Nanobody variants against PTS sorbitol transporter subunit IIA

An arginine on a helix of the target, PTS sorbitol transporter subunit IIA from Lachnospiraceae, was met by acidic side chains from both CDR2 and CDR3 of the starting nanobody. The site around it included a loop carrying another arginine, a proline and an aspartate. All structures and effects on binding described here were computed, not measured.

Target sequence: MKWNAVITETGSEVMGLLRASNQVDFRPNDRPTDLADYSVSYEGRPSEDLKKGDRIEIGSSSFRIVGLGANVNEKLQTRGTCTMNFSEKHTPATPDSIMLSGIGYPETCIKNGAKISVK

Starting nanobody: EVQLVESGGGVVQPGRSLRLSCAASGFTLSNNSMSWVRQAPGKGLEWIGDILKKGETYYNPSLKSLVTISRDDSTNTLYLQMNSLRAEDTAIYYCAKPIYSRGRLVELWGKGTLVTVSS

Structure prediction before any mutation:
Amino acid sequence: MKWNAVITETGSEVMGLLRASNQVDFRPNDRPTDLADYSVSYEGRPSEDLKKGDRIEIGSSSFRIVGLGANVNEKLQTRGTCTMNFSEKHTPATPDSIMLSGIGYPETCIKNGAKISVK
Amino acid sequence: EVQLVESGGGVVQPGRSLRLSCAASGFTLSNNSMSWVRQAPGKGLEWIGDILKKGETYYNPSLKSLVTISRDDSTNTLYLQMNSLRAEDTAIYYCAKPIYSRGRLVELWGKGTLVTVSS
Repeated sequence: MKWNAVITETGSEVMGLLRASNQVDFRPNDRPTDLADYSVSYEGRPSEDLKKGDRIEIGSSSFRIVGLGANVNEKLQTRGTCTMNFSEKHTPATPDSIMLSGIGYPETCIKNGAKISVK
Repeated sequence: EVQLVESGGGVVQPGRSLRLSCAASGFTLSNNSMSWVRQAPGKGLEWIGDILKKGETYYNPSLKSLVTISRDDSTNTLYLQMNSLRAEDTAIYYCAKPIYSRGRLVELWGKGTLVTVSS
């Protein structure tokens, strides 16, 4: 299991940002943040690097990593933060972006109590 | 007109210390979380550390003993103190601020300041 986590809090601006930009920012809940309104908090940091072709399960939805920004793994292993992008595009939107493709609606699967897992 | 201007870079000998500055304008530094990051030639971005509104600091574990982040609210200036510099610390150093722009939470970056550690 590269990542075994649970969503603990969804910031009040997250769904608006998702609709506007197809992106959701994730942050670990093991330290304070000034950005709680703009991000999804989770418990359970990743233990291994992610790679293109990996599957991310969020709640009952499953997505494949189709693009991975150059800084994603550094940020995940140190800060625990990342940006998930649901636009279906393969080219990373930013150096921090995980580009995802899959069947499902992030608006419904991203909620408090939903599990995040990567084999 | 939010602006970040890094300074204090240059050529230094190994083993020396250096303090970098980030002058902020267009916003109040103490109302924001801020980060220091760096990029060595041919490498990806490496996160150095964060300082939150309340002054709490968090560091990349690999750099924690070598760096200190501080700020001076009266001059609206962020600092990075680096000690025991090594050749691998040669990089462009940037300060960064989260901003909300066009429906996204992104990072605003300064232009950077080059540090070269060379005998």

Numbering is sequential along each chain, with no antibody scheme, and residues belong to the nanobody unless marked as the target's. The helical arginine was target R79, and the loop included target R31, P32 and D34. Each mutant was compared with the parent sequence, meaning the best design up to that point.

The first mutant combined D50W and E56V in CDR2 with R104T in CDR3. D50 had formed salt bridges with target R31 and R79, R104 had rested against target S21, and E56 had no steady partner. The mutant was far less likely to bind, by the model, and could not be placed reliably. Putting a bulky, neutral ring between the arginines was a plausible cause, though the swaps were not separated.

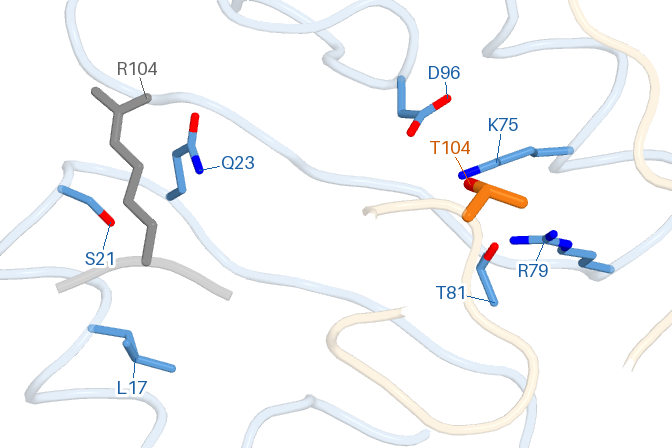
R104T is overlaid on the parent pose, with the old side chain gray, the new one orange and target residues, including L17, S21 and Q23, blue. Here and below, any dashes link polar atoms that lie close in one sampled model; the text counts only contacts that most of the models share.

Y58W enlarged a CDR2 aromatic residue that lay against target R31. This mutant was predicted to bind much more tightly and became the parent sequence. The tryptophan kept that contact and also reached target P32, while framework N60 lost a hydrogen bond to target E74. The broader ring probably covered the loop better, as arginine and proline both pack well on aromatic faces.

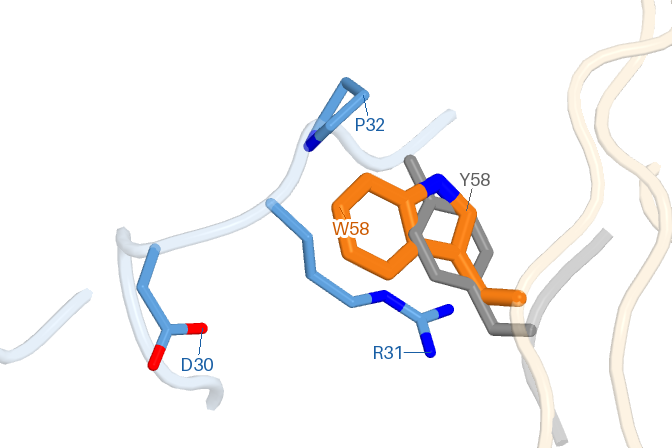
Y58W is shown with target D30, R31 and P32.

Nearby in CDR2, E56T replaced a glutamate that only grazed target P32. The calculation strongly disfavored it. The threonine had no lasting contact, and framework W47 now touched target R31. These small shifts did not explain so large an effect, although losing negative charge near the target's arginines may have mattered.

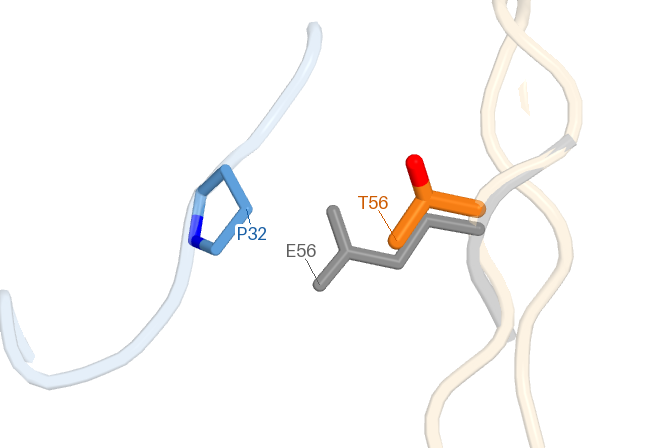
E56T is shown beside target P32.

In CDR3, Y100W exchanged a tyrosine that sat against target L17 and Y38. Predicted binding was much weaker. The tryptophan touched the same residues, and R104 gained a hydrogen bond to target Q23, so the contacts offered no clear reason. The larger ring may have fitted this space poorly.

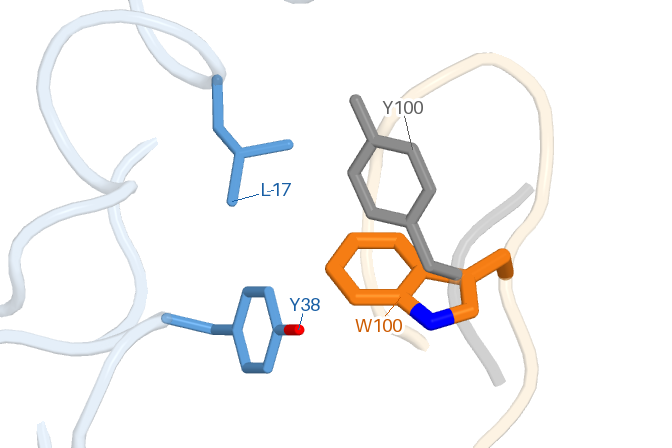
Y100W is shown with target L17 and Y38.

The next mutant joined S33E in CDR1 to Y100V and G103P in CDR3. S33 had touched target D34, Y100 had met target L17 and Y38, and the G103 backbone had hydrogen-bonded to target S21. The combination was favored by the calculation and was carried forward.

E33 formed salt bridges with target R31 and R79 and hydrogen bonds to target T33 and the backbone of target D34, despite lying near that aspartate's like charge. V100 touched only target Y38, which L105 stopped packing against. P103 kept the backbone bond and rested on target A20 and S21. The glutamate's polar network was an attractive explanation, but no one swap could be given the credit.

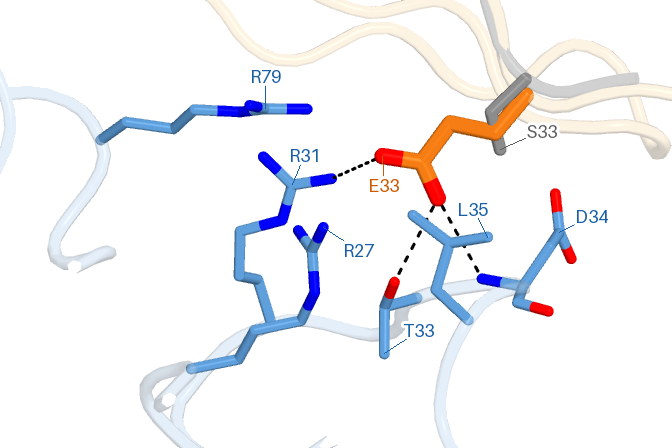
S33E is shown among target R27, R31, T33, D34, L35 and R79.

P103V then replaced the new proline, which lay on target A20 and S21. The mutant was predicted to bind more tightly and became the parent sequence. Valine retained the packing on target A20 and the backbone bond to target S21. Since no contact was added, the benefit may have come from relieving proline's constraint on the loop.

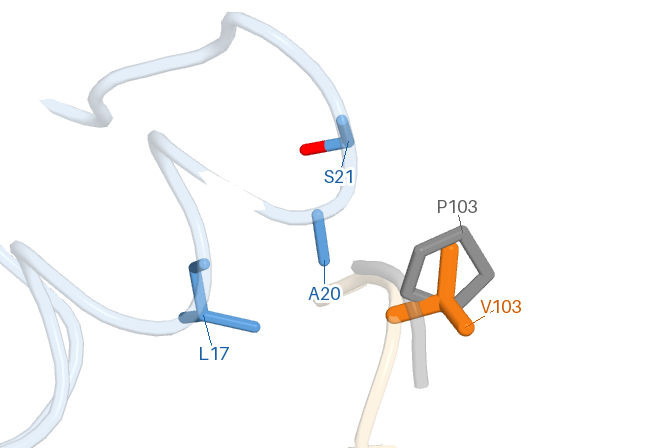
P103V is shown with target L17, A20 and S21.

E33D, P98L and R104K were made together. E33 had bridged target R31 and R79, while in CDR3 P98 had rested on target L35 and R104 had skimmed target L17. By the model, binding was far less likely, and no dependable arrangement of the complex emerged. Aspartate may have been too short to do the glutamate's job, or CDR3 may have needed the proline for its shape.

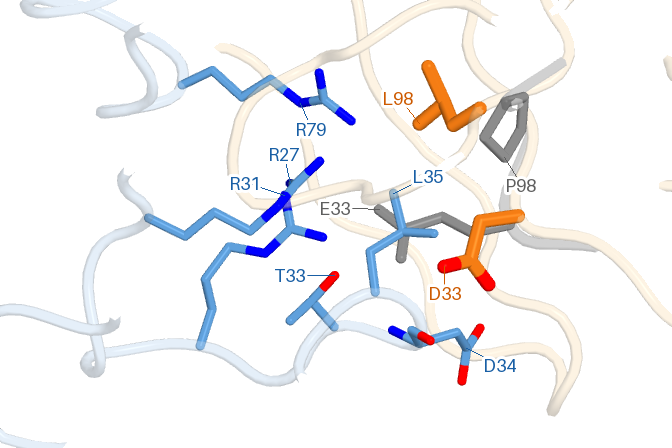
E33D and P98L are overlaid on the parent pose near target R31, D34, L35 and R79.

Another mutant carried E33Y, L52S and P98L. These replaced the glutamate held by the target's arginines, a CDR2 leucine covering target P32 and D34, and the proline against target L35. It was strongly disfavored, and its position on the target was uncertain. Charge pairing and nonpolar packing along the same target loop were probably lost together.

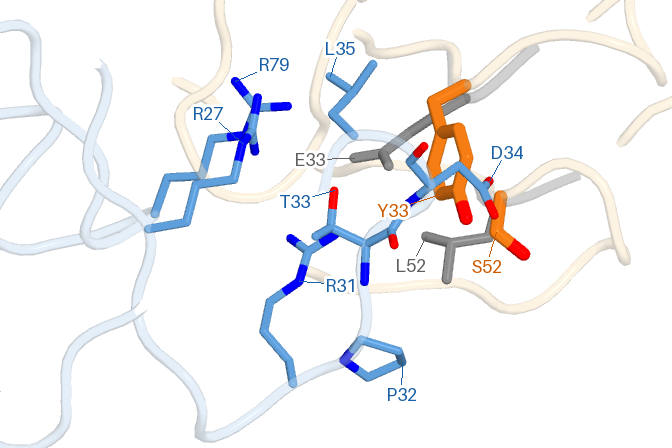
E33Y and L52S are overlaid on the parent pose near target R31, P32, D34 and R79.

I99V, V103G and E107L all fell in CDR3. I99 had no regular partner, V103 met target A20 and S21, and E107 formed a salt bridge with target R79. Predicted binding was about the same, and the parent sequence was kept. G103 preserved the backbone bond to target S21, while V99 and L107 made no steady contact. E33 gained packing on target L35, and framework L45 lost its packing on target N71. The E107 bridge appeared dispensable here, perhaps because E33 and D50 already paired with that arginine.

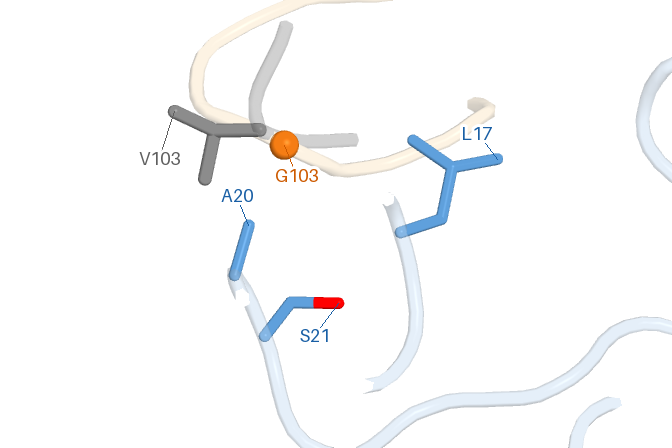
V103G is shown with target L17, A20 and S21.

S35L, L52G and V103N changed one residue in each CDR. S35 had been at the edge of target R79, L52 against target P32 and D34, and V103 at target A20 and S21. The model rated this mutant far less likely to bind and found no convincing placement. Glycine would have removed the L52 packing, and leucine at 35 may have crowded target R79, but their shares could not be told apart from the asparagine's.

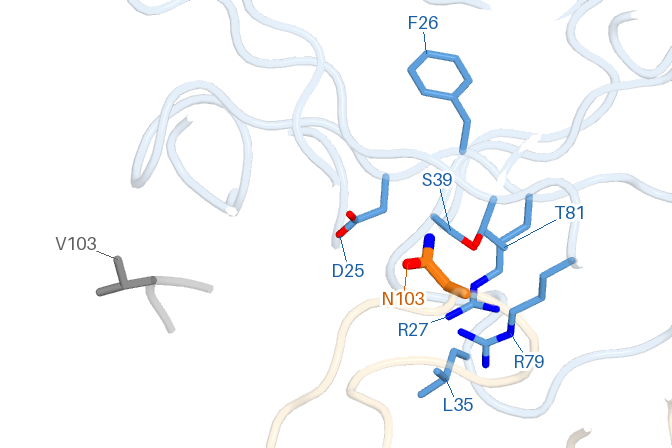
V103N is overlaid on the parent pose, with target residues including D25, R27, L35 and R79.

E33D, D50S and E56Y altered the acids of CDR1 and CDR2. E33 and D50 had each paired with target R31 and R79, and E56 had brushed target P32. This mutant was predicted to bind much more weakly, with no well-defined complex. Shortening one partner of the arginines and neutralizing the other probably undid the charged cluster, though the swap at 56 could also have contributed.

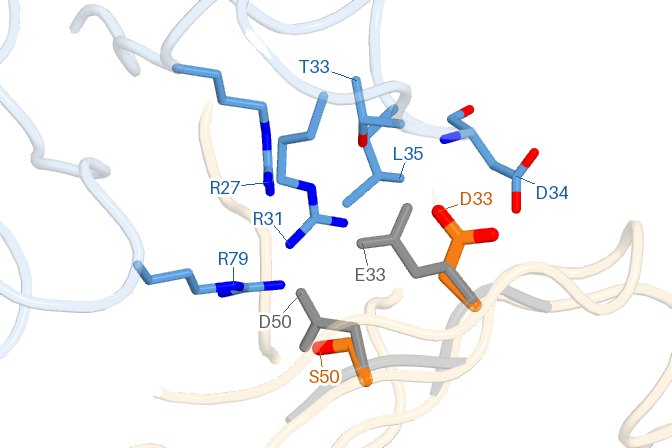
E33D and D50S are overlaid on the parent pose near target R27, R31, D34 and R79.

S101Y, R102H and L105I changed CDR3 residues that made only glancing contacts: S101 with target L17, R102 with target L17 and A20, and L105 with target D25 and Y38. The calculation strongly disfavored the set. I105 settled against target Y38, but Y101 and H102 had no consistent contact. Those modest losses did not account for the result, and the new rings may have disturbed the loop's shape.

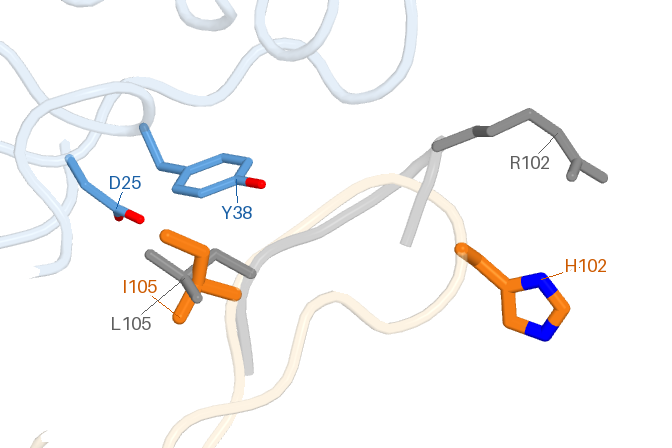
L105I and R102H are shown with target D25 and Y38.

D50I, on its own, replaced the CDR2 aspartate that bridged target R31 and R79. Binding became far less likely, by the model, and the nanobody had no reliable position. Isoleucine offers an arginine neither opposite charge nor side-chain hydrogen bonds. A need for the acid would also fit the earlier mutants containing D50W and D50S.

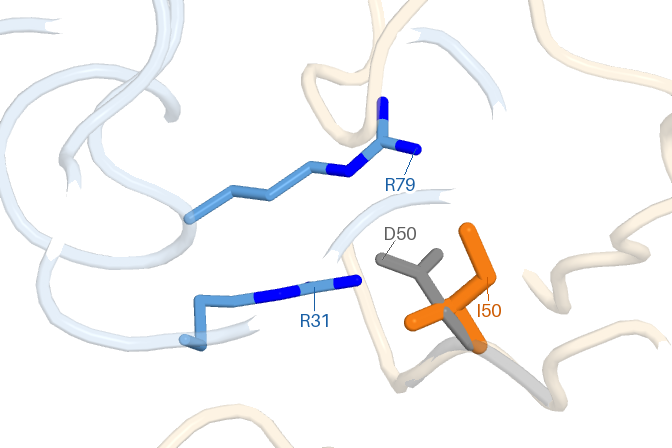
D50I is overlaid on the parent pose with target R31 and R79.

R102N removed a positive charge from CDR3, where the arginine lightly touched target L17 and A20. The calculation showed no real preference, so the parent sequence stayed. Asparagine made the same faint contacts, and W47 picked up target K75. The arginine's length and charge apparently added little.

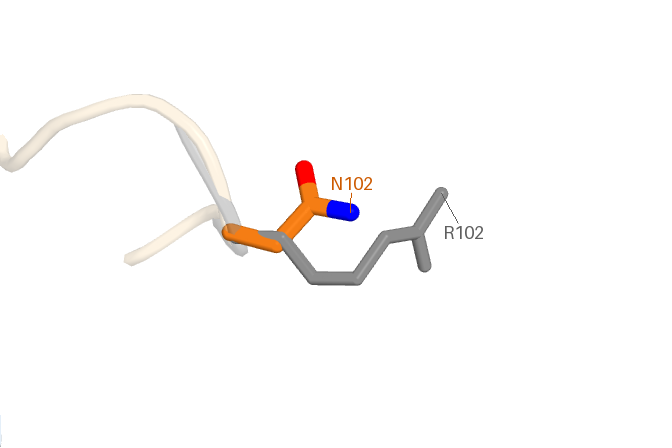
R102N is shown with no target residue near enough to draw.

L52S was next made alone, at the CDR2 leucine lying over target P32 and D34. The mutant was predicted to bind much more weakly. Serine lost target P32 and scarcely reached target D34, while E33 traded its salt bridge with target R79 for one with target R27. Leucine's nonpolar bulk probably seated CDR2 on the loop, consistent with the earlier mutants bearing serine or glycine here.

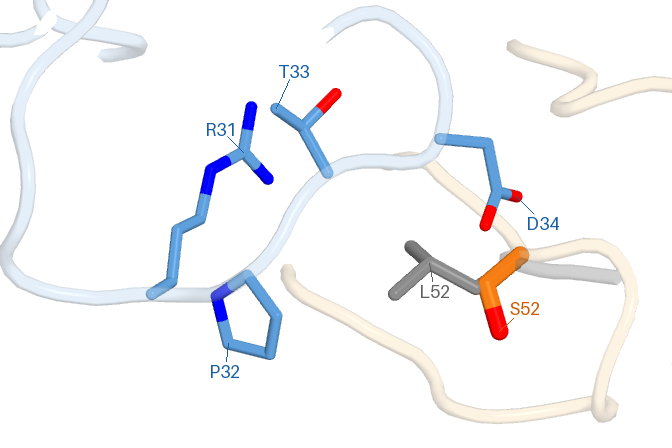
L52S is shown with target R31, P32, T33 and D34.

E33Y, also alone, put an aromatic ring in place of the CDR1 glutamate that linked target R31, T33, D34 and R79. It was heavily disfavored, and the model could not settle on a bound structure. Tyrosine lacked the charge and may have been too large for this polar pocket.

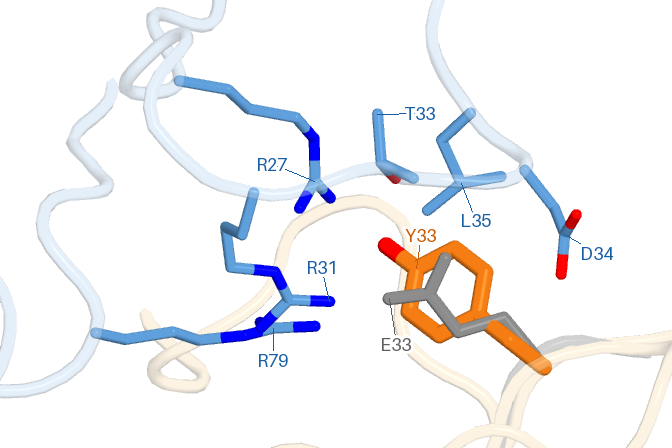
E33Y is overlaid on the parent pose near target R31, T33, D34 and R79.

N32H in CDR1 was combined with V103G and V106T in CDR3. Of the old residues, only V103 had steady contacts, with target A20 and S21. Predicted binding was essentially unchanged, and the swaps were not kept. G103 held the backbone bond, while H32 and T106 found no regular partner. E33 switched from target R79 to target R27, and L105 met target D25. In the framework, L45 lost its backbone bond to target N71, and E46 was no longer near the like charge of target E74. Gains and losses may have cancelled, and glycine again seemed tolerable at 103.

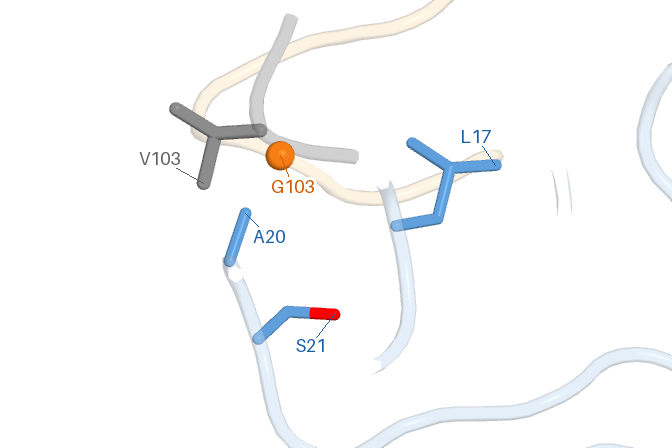
V103G is shown beside target L17, A20 and S21.

E33L exchanged the glutamate between target R31 and R79 for a nonpolar side chain of similar size. By the model, this mutant was far less likely to bind, and its contacts could not be assigned with confidence. Taken with E33Y, the result suggested that losing the charge and hydrogen bonds was costly even without a large ring.

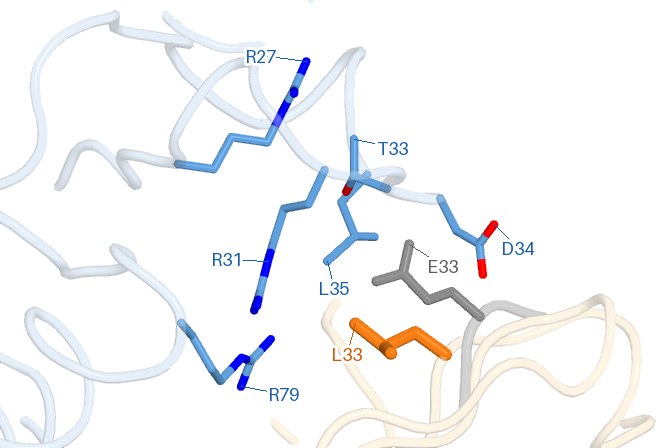
E33L is shown among target R27, R31, T33, D34, L35 and R79.

W58M put a flexible chain in place of the CDR2 tryptophan spanning target R31 and P32. Much weaker binding was predicted. Methionine touched only target R31, E33 lost its salt bridge to that arginine, and W47 lost a backbone hydrogen bond to target E74. The wide, flat ring had probably both covered the proline and helped position the arginine.

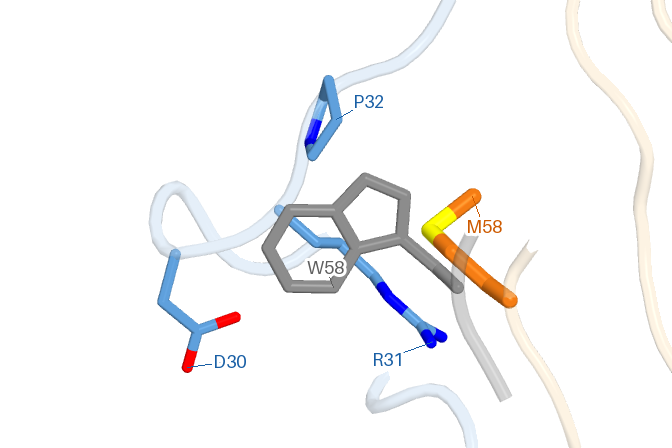
W58M is shown with target D30, R31 and P32.

The best design overall was the parent sequence left by P103V. It differed from the start by S33E, Y58W, Y100V and G103V, and was predicted to bind much more tightly.

Final nanobody: EVQLVESGGGVVQPGRSLRLSCAASGFTLSNNEMSWVRQAPGKGLEWIGDILKKGETWYNPSLKSLVTISRDDSTNTLYLQMNSLRAEDTAIYYCAKPIVSRVRLVELWGKGTLVTVSS

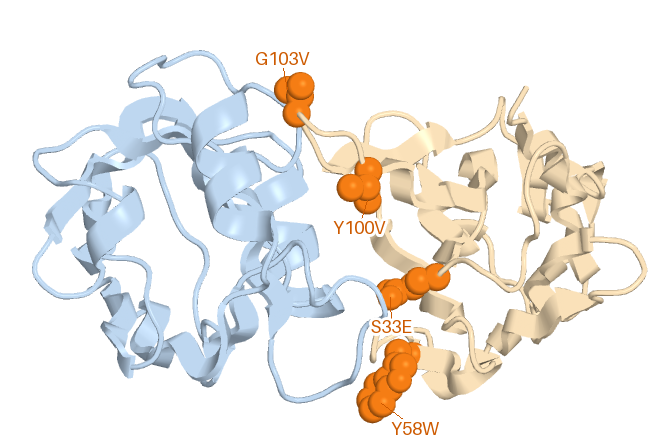
The whole final complex is shown with the target pale blue, the nanobody pale orange and the side chains that differ from the start as orange spheres.

The predictions favored a binder that gave target R31 and R79 acidic partners and covered the neighboring loop with large nonpolar side chains. That meant glutamate at 33, aspartate at 50, leucine at 52 over target P32 and D34, and tryptophan at 58 over target R31 and P32. They also favored keeping E56, although its contacts did not show why. Framework L45, W47 and N60 met the target surface from N71 to R79, and K53 met target D34, but none was varied.

In CDR3, the calculation preferred valine to proline at 103, where the backbone bonded to target S21. It accepted asparagine at 102 and, alongside other swaps, valine at 100, glycine at 103 and leucine at 107. The changes to avoid, by these predictions, were uncharged replacements for E33 or D50, a small residue at 52, threonine at 56, a narrower side chain at 58 and tryptophan at 100. E33D, P98L and the joint change at 101, 102 and 105 appeared only in strongly disfavored combinations, so their separate costs remained unknown.